The target is the phage gp6-like head-tail connector protein from Limosilactobacillus.

Target sequence: MADSDNSEAFSQISTQDMLDELNLDNTEENNKLMSDLIQDSALIIIHAVNNNLSASEVNSDKIFNRAVKALATQLYFDRTLSQGMSLGIQLMIDHLKGEYAEWPADQQN

Starting binder sequence: ARRRRKESYKTLKEWKKEILDGKEFSIFDLKDMLDFVEVLIETGAFAEPSDDPEFVEEFLKLLEEFIPILKEQIKKY

Computed backbone of the complex, before any changes:
Amino acid sequence: MADSDNSEAFSQISTQDMLDELNLDNTEENNKLMSDLIQDSALIIIHAVNNNLSASEVNSDKIFNRAVKALATQLYFDRTLSQGMSLGIQLMIDHLKGEYAEWPADQQN
Amino acid sequence: ARRRRKESYKTLKEWKKEILDGKEFSIFDLKDMLDFVEVLIETGAFAEPSDDPEFVEEFLKLLEEFIPILKEQIKKY
Repeated sequence: MADSDNSEAFSQISTQDMLDELNLDNTEENNKLMSDLIQDSALIIIHAVNNNLSASEVNSDKIFNRAVKALATQLYFDRTLSQGMSLGIQLMIDHLKGEYAEWPADQQN
Repeated sequence: ARRRRKESYKTLKEWKKEILDGKEFSIFDLKDMLDFVEVLIETGAFAEPSDDPEFVEEFLKLLEEFIPILKEQIKKY
């Protein structure tokens, strides 16, 4: 079982939990697919929030992890995001921008 | 910070009003809105000690009121 002992992972989402929620069989193919979707989702959200974030800064944040899970779920059903991210994911990203933006002192007005 | 929480409050309040006025949202929108509302309550991220206590109370009230509304909408699917 590949577990979350990867210290450089940006998220702590369980691949098995996602397969269970989506009613997907626990096969090597489904695990690989879901692992890839989770990783893609984490990178998309980090790039939207603050591209300089390290895994240690974000991977235990429950809101970040909830957003990653939500986006991975949407990508499973719609790999191109043809209708864009859901409104809930967009608001989670906006919240995270406030948490993790490098806040230049010059732009506080 | 404070601006971020006020914008989240404003957006969530607007979505609640739109749902009550009959606007339809996708299942992904609704489930992810519910996810955000629930995780804000779980983590306490809707508030910091320096926030105006009246704002914090209003935000929590909004979050708690929105949950059953979102769940009812999700039942349609």

All structures and binding changes here come from computational prediction, not laboratory measurement.

Does R4M bring about stronger binding than the starting design offers? The arginine sits in the binder's first helix, against target G98. Yes, stronger binding is predicted, and this mutant becomes the working design, on which we build. Methionine keeps the contact with G98 and adds target D94. The benefit may owe as much to removing a long, positively charged side chain as to methionine itself.

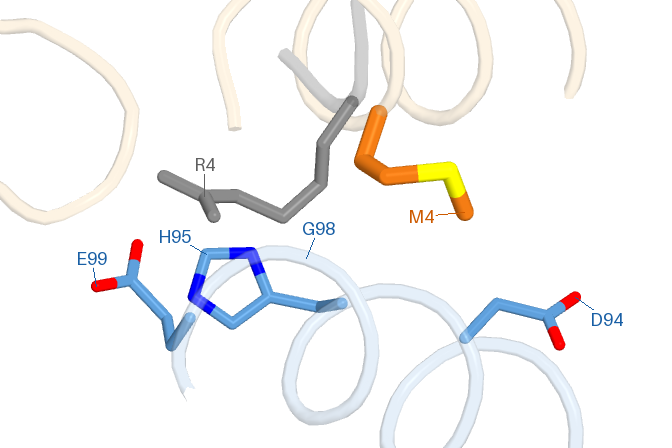
R4M beside target D94, H95, G98 and E99, with the old side chain gray, the new one orange and target residues blue. In every panel, a dashed line is a polar contact in that particular model; the text goes by what most predictions agree on, which may be fewer bonds.

Can M33Q, which replaces a second-helix methionine resting on target L87, be regarded as beneficial? No, it is predicted to be highly detrimental, and M33 stays. The mutant has no reliable placement on the target. A polar amide is probably a poor partner for the hydrophobic leucine.

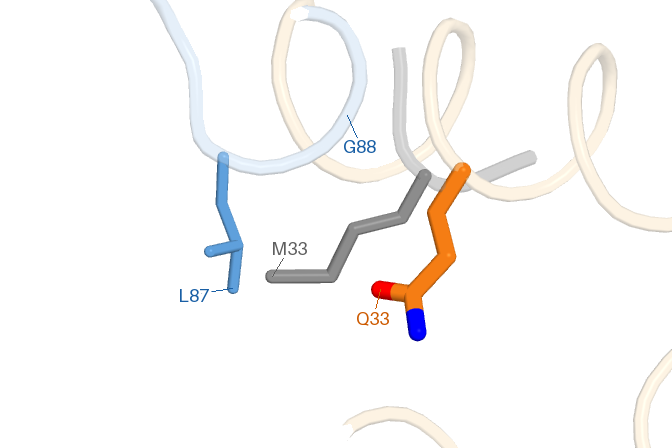
M33Q with target L87 and G88.

Which direction does affinity move with D29T? This second-helix aspartate lies against target L87 and hydrogen-bonds to its backbone. Predicted affinity moves sharply downward, so we keep D29. No dependable bound arrangement emerges. Threonine, neutral and branched near the main chain, may be unable to reproduce the carboxylate's hydrogen bond.

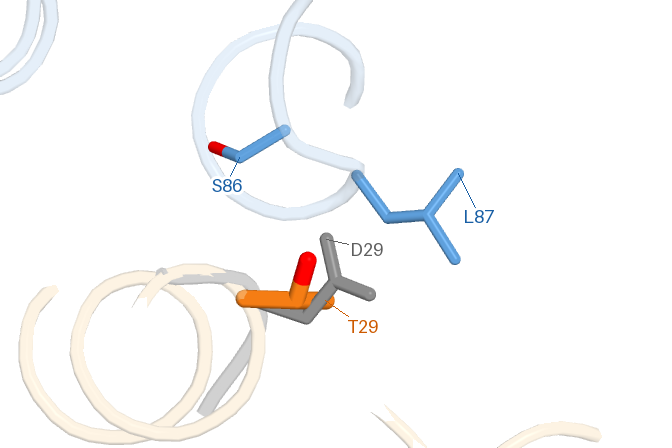
D29T with target S86 and L87.

Should we expect T11Y+D29F to boost binding? Binder T11, in the first helix, touches target L91, while D29 bonds to the backbone of target L87. No, expect a steep decline, and neither mutation is kept. The complex is too uncertain to read contacts from. Phenylalanine cannot make the aspartate's hydrogen bond, a plausible cause, though the bulky tyrosine could also contribute.

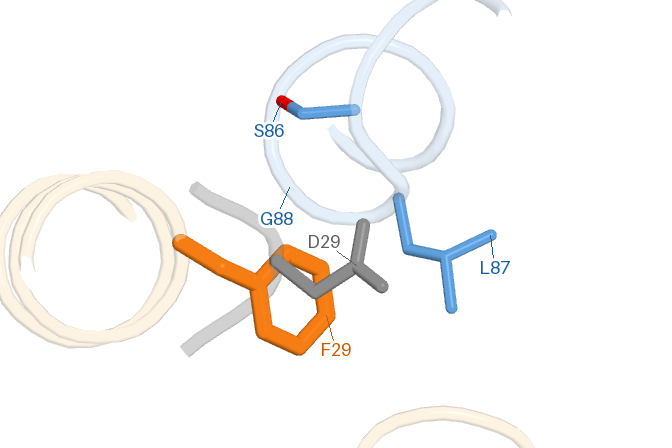
D29F with target S86, L87 and G88.

Would A1S+F36Y be a gain or a loss? Binder A1, at the chain's tip, only grazes target G98 and E99, whereas F36 in the second helix nestles against target L91, M92 and H95. It is a predicted gain, and both mutations enter the working design. Serine stays peripheral. Tyrosine preserves the ring's contacts and adds a hydrogen bond to H95, while binder M4 trades target D94 for H95 and E99. The new hydrogen bond is an attractive explanation, but the two mutations are not tested separately.

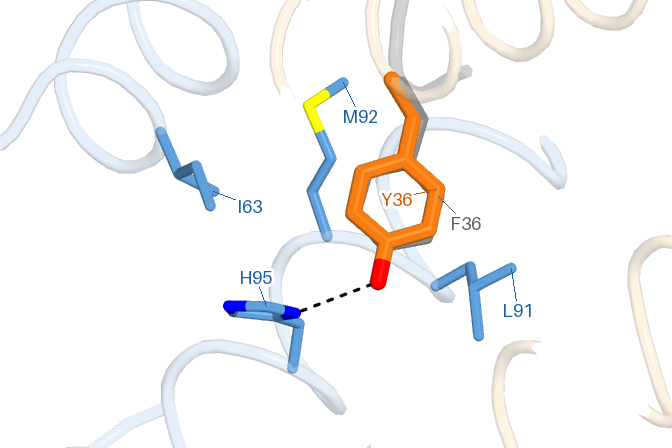
F36Y with target I63, L91, M92 and H95.

Does D32S give stronger binding than the working design? This second-helix aspartate hydrogen-bonds to target S86 and lies against S86, G88 and I89. Yes, modelled binding strengthens, and D32S is carried forward. Serine keeps the bond to S86, stays against G88 and gains a hydrogen bond to that glycine's backbone. Elsewhere, binder E38 forms a salt bridge with target R66. A small hydroxyl side chain probably fits better this close to the target's main chain.

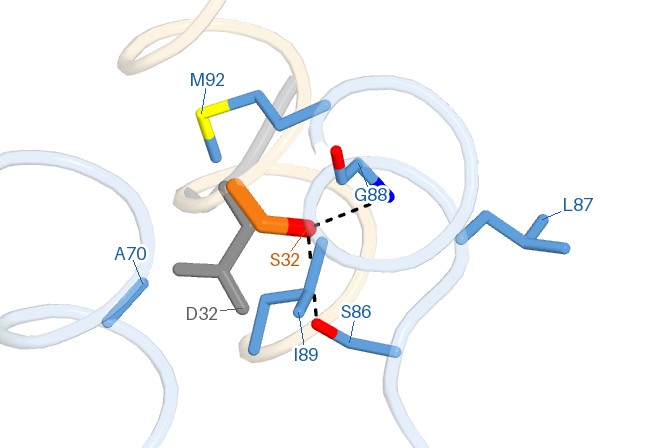
D32S with target A70, S86, L87, G88, I89 and M92.

Can M4E be considered helpful, given that the methionine now leans on target H95 and G98? No, it is inconsequential in the prediction, and M4 remains. Glutamate retains only the G98 contact. That suggests the earlier gain here came more from losing arginine than from hydrophobic packing.

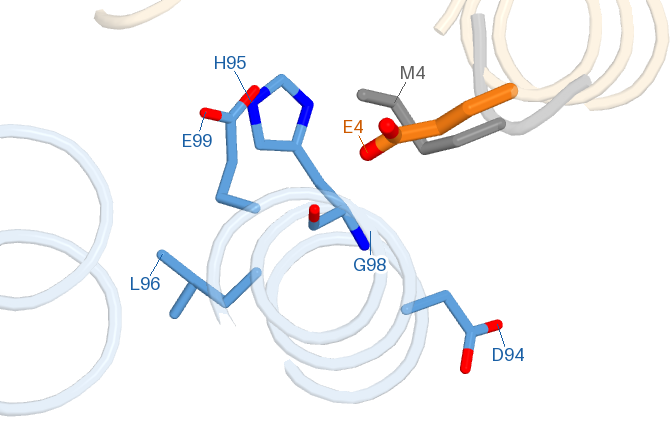
M4E with target D94, H95, L96, G98 and E99.

Which way does affinity go with D35I? In the second helix, D35 engages target R66 through packing, a salt bridge and a backbone hydrogen bond. Computed affinity stays about where it is, and so does the working design. Isoleucine touches target R66 and M92, but the polar links disappear, as does the salt bridge from binder E38. New hydrophobic contact may offset those losses.

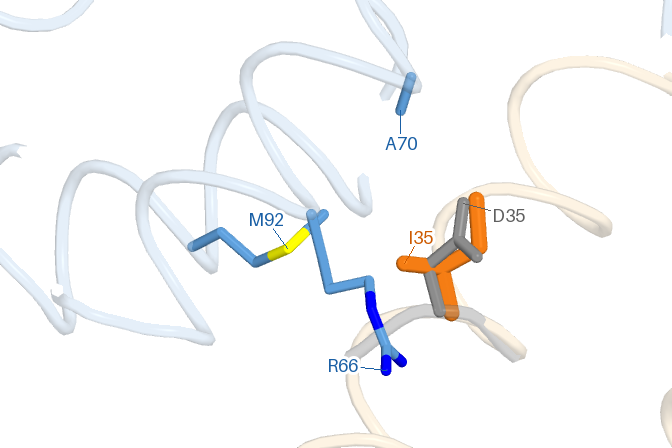
D35I with target R66, A70 and M92.

Should we expect a boost from T11I, where the threonine meets target L91? No, expect essentially no change, and T11 stays. Isoleucine meets the same leucine and finds no further partner, so its extra hydrophobicity apparently buys little.

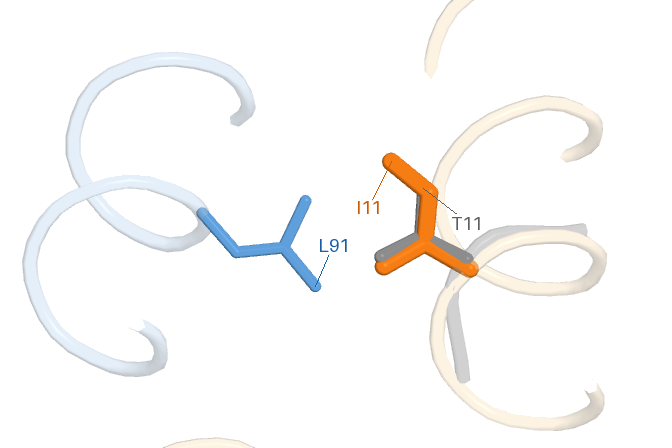
T11I with target L91.

Would D29L, replacing the aspartate bonded to the backbone of target L87, be a gain or a loss? A large loss is predicted, and the mutation is dropped. The binder finds no convincing position on the target. Leucine resembles aspartate in shape, but its side chain cannot accept a hydrogen bond, which again points to that bond as important.

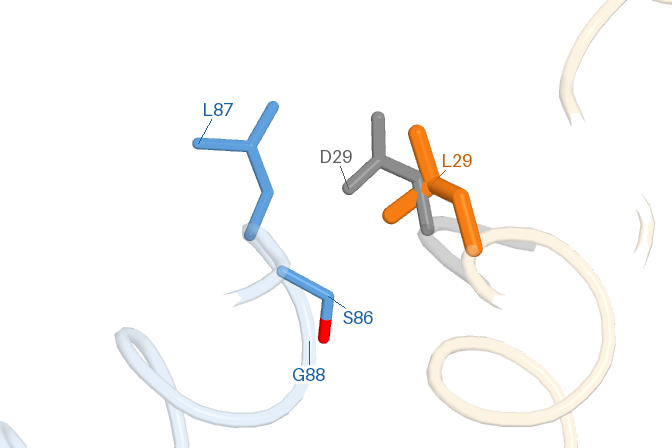
D29L with target S86, L87 and G88.

Does D29L+D35E strengthen binding? Binder D29 holds the backbone of target L87, and binder D35 pairs with target R66. No, predicted binding weakens greatly, and both aspartates stay. With no trustworthy complex, we cannot tell whether glutamate preserves the salt bridge. D29L alone causes a similar fall, so we learn little about D35E.

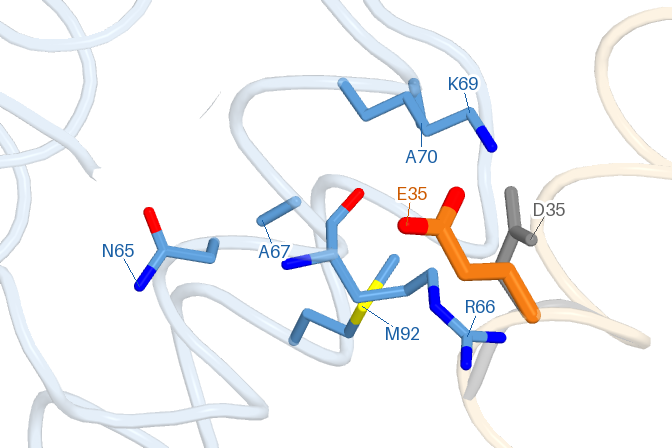
D35E, with the mutant laid onto the earlier design's pose, near target N65, R66, K69, A70 and M92.

Can M4I+E42Q be regarded as beneficial? Binder M4 contacts target H95 and G98, and E42 in the second helix forms salt bridges with target K62 and R66. No, the pair makes little computed difference and is not adopted. Isoleucine keeps the methionine's partners, while glutamine only brushes the two basic residues. Those salt bridges seem dispensable, unless the mutations offset each other.

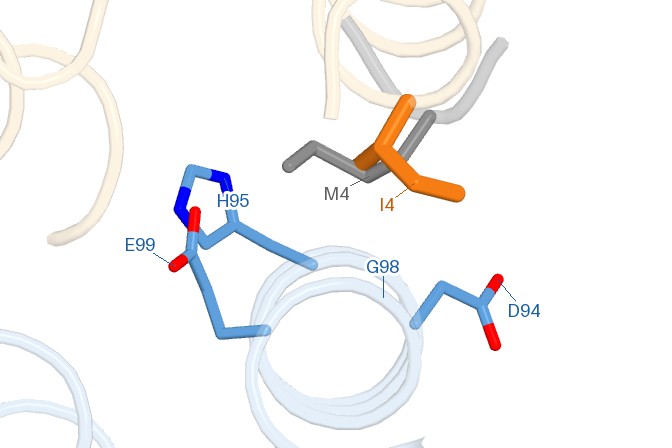
M4I with target D94, H95, G98 and E99.

Which direction does affinity take with W15L, which shrinks a first-helix tryptophan spanning target L87, G88 and L91? Predicted affinity roughly holds still, and we retain W15. Leucine hardly reaches L87 and L91. Binder L12 also loses target L91, and binder M33 loses target L87. The contacts do not explain why so much lost packing costs so little.

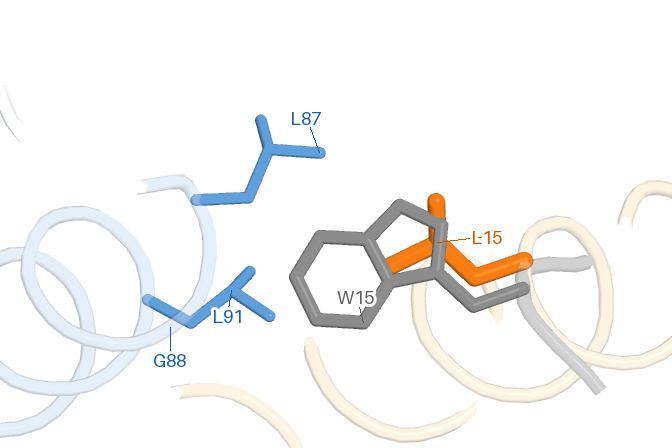
W15L with target L87, G88 and L91.

Should we expect S32M to improve binding, when the serine hydrogen-bonds to target S86 and the backbone of G88? No, expect a severe decline, so S32 stays. Methionine contacts target A70, G88 and M92 but makes neither bond. Binder F28 shifts from target F77 toward T73 and S86, binder M33 leaves target L87, and binder E38 loses its salt bridge. A new backbone hydrogen bond between binder S1 and target G98 evidently does not compensate. The longer side chain probably sacrifices a close polar fit and displaces its neighbours.

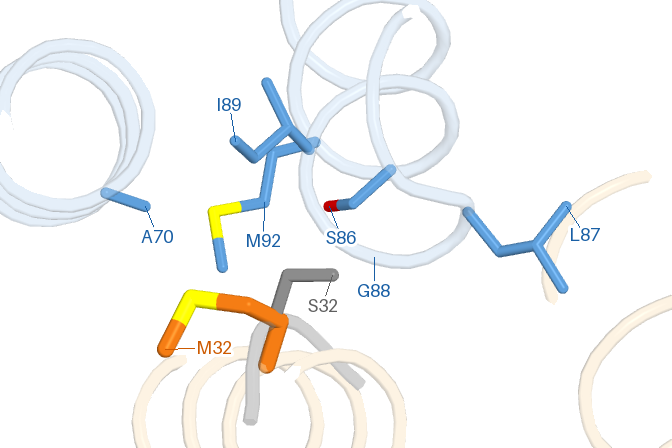
S32M with target A70, S86, L87, G88, I89 and M92.

Would Y36D+E38D be a gain or a loss? Binder Y36 rests on target L91, M92 and H95, bonding to the histidine, and nearby binder E38 pairs with target R66. It is a predicted loss, and neither mutation is kept. The binder docks differently, with D36 against target L87 and G88, hydrogen-bonded to S86 and the G88 backbone. Binder D38 has no consistent partner. Replacing an aromatic ring with a charge on a hydrophobic patch may drive the move, though the two effects cannot be separated.

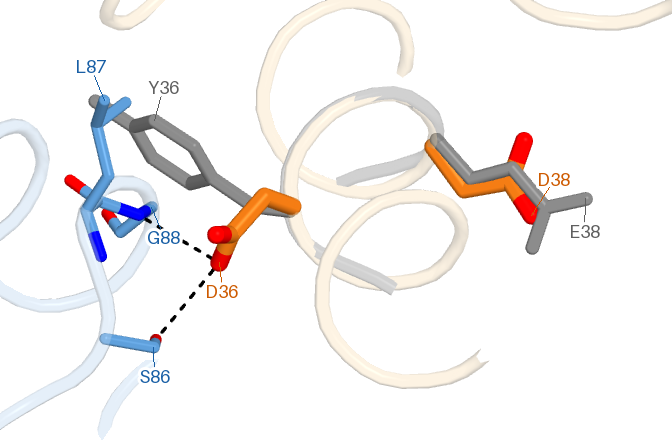
Y36D+E38D, with the old binder laid onto the new pose, beside target S86, L87 and G88.

Does F25Y+E38K bring about stronger binding? Binder F25, in the loop between the first two helices, touches target L87, and E38 makes its salt bridge to target R66. No, modelled binding about matches the working design, which stands. Tyrosine still touches L87, while lysine scarcely contacts R66. Tolerance of this charge reversal suggests that the E38 bridge contributes little, although the tyrosine could mask a cost.

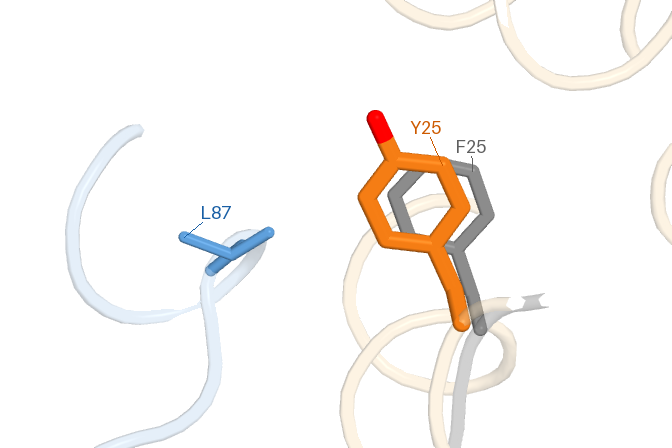
F25Y with target L87.

Can A45S, at a loop alanine that just skims target I63 and H95, be counted as a benefit? No, its predicted effect is negligible, and A45 stays. Serine skims the same residues, probably too loosely for its hydroxyl to matter.

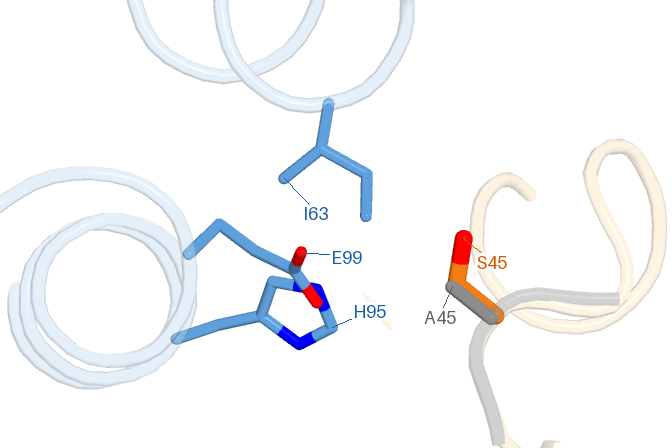
A45S with target I63, H95 and E99.

Where does affinity move with F28W+D29L? In the second helix, F28 lies on target Q74 and F77, beside the D29 hydrogen bond to target L87. It moves far downward in the prediction, and the pair is set aside. There is no credible bound structure to inspect. D29L is enough to account for the drop, leaving the effect of tryptophan unknown.

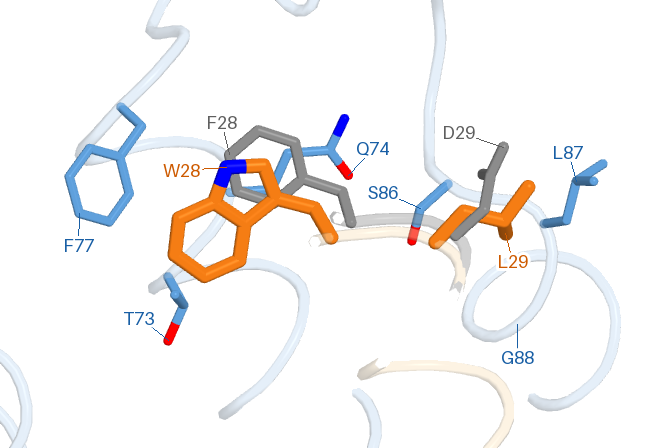
F28W+D29L, with the mutant laid onto the earlier design's pose, near target T73, Q74, F77, S86, L87 and G88.

Should we expect F28Q+V39D to boost binding? Binder F28 covers target Q74 and F77, while V39, farther along the same helix, sits against target K62, I63 and R66. No, expect a large decline, and neither mutation is kept. Glutamine makes only glancing contact with target Q74 and S86. Aspartate keeps the valine's neighbours and adds a hydrogen bond to the I63 backbone. Lost aromatic packing, the cost of partly burying a charge, or both could be responsible.

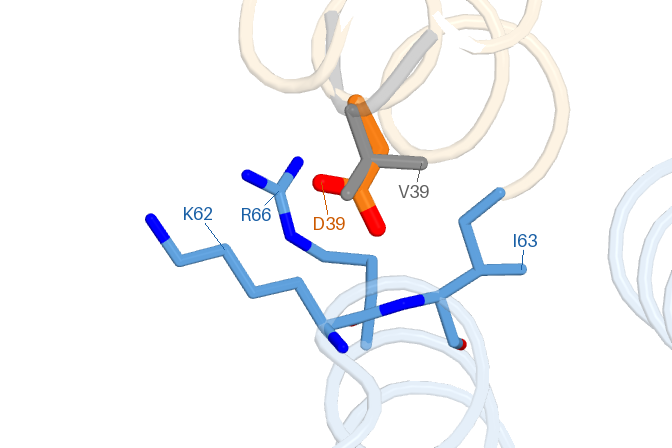
V39D with target K62, I63 and R66.

The best design overall carries A1S+R4M+D32S+F36Y. It is predicted to bind far better than the start, and its interface is modelled with confidence.

Final binder sequence: SRRMRKESYKTLKEWKKEILDGKEFSIFDLKSMLDYVEVLIETGAFAEPSDDPEFVEEFLKLLEEFIPILKEQIKKY

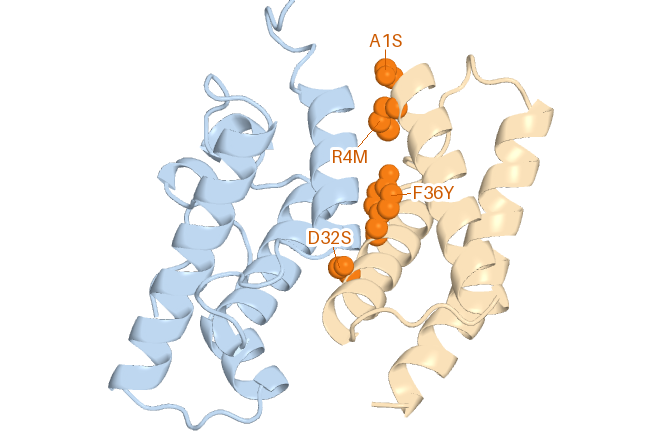
The whole final complex, with the target pale blue, the binder pale orange and the side chains that differ from the start as orange spheres.

So what does this target want from a binder? The predictions favor a second helix that makes close hydrogen bonds to target S86, L87 and G88, using aspartate at binder position 29 and a small serine at 32. Around these they favor nonpolar packing, with methionine at 33 against target L87 and an aromatic ring at 36 over target L91, M92 and H95, where tyrosine can also bond to the histidine. Binder F28, on target Q74 and F77, and binder V39, on target K62, I63 and R66, look worth keeping, although the evidence for positions 28, 36 and 39 comes from paired mutations.

At binder position 4, methionine is predicted to outperform arginine, and glutamate or isoleucine appears to serve about as well as methionine. Binder positions 11, 15, 25 and 45 show some latitude, as do the acidic residues at 35, 38 and 42 that face target K62 and R66. The predictions argue against replacing the aspartate at 29, putting bulk at 32 or a polar amide at 33 and, less certainly, trading the packing at 28, 36 and 39 for polar or charged side chains.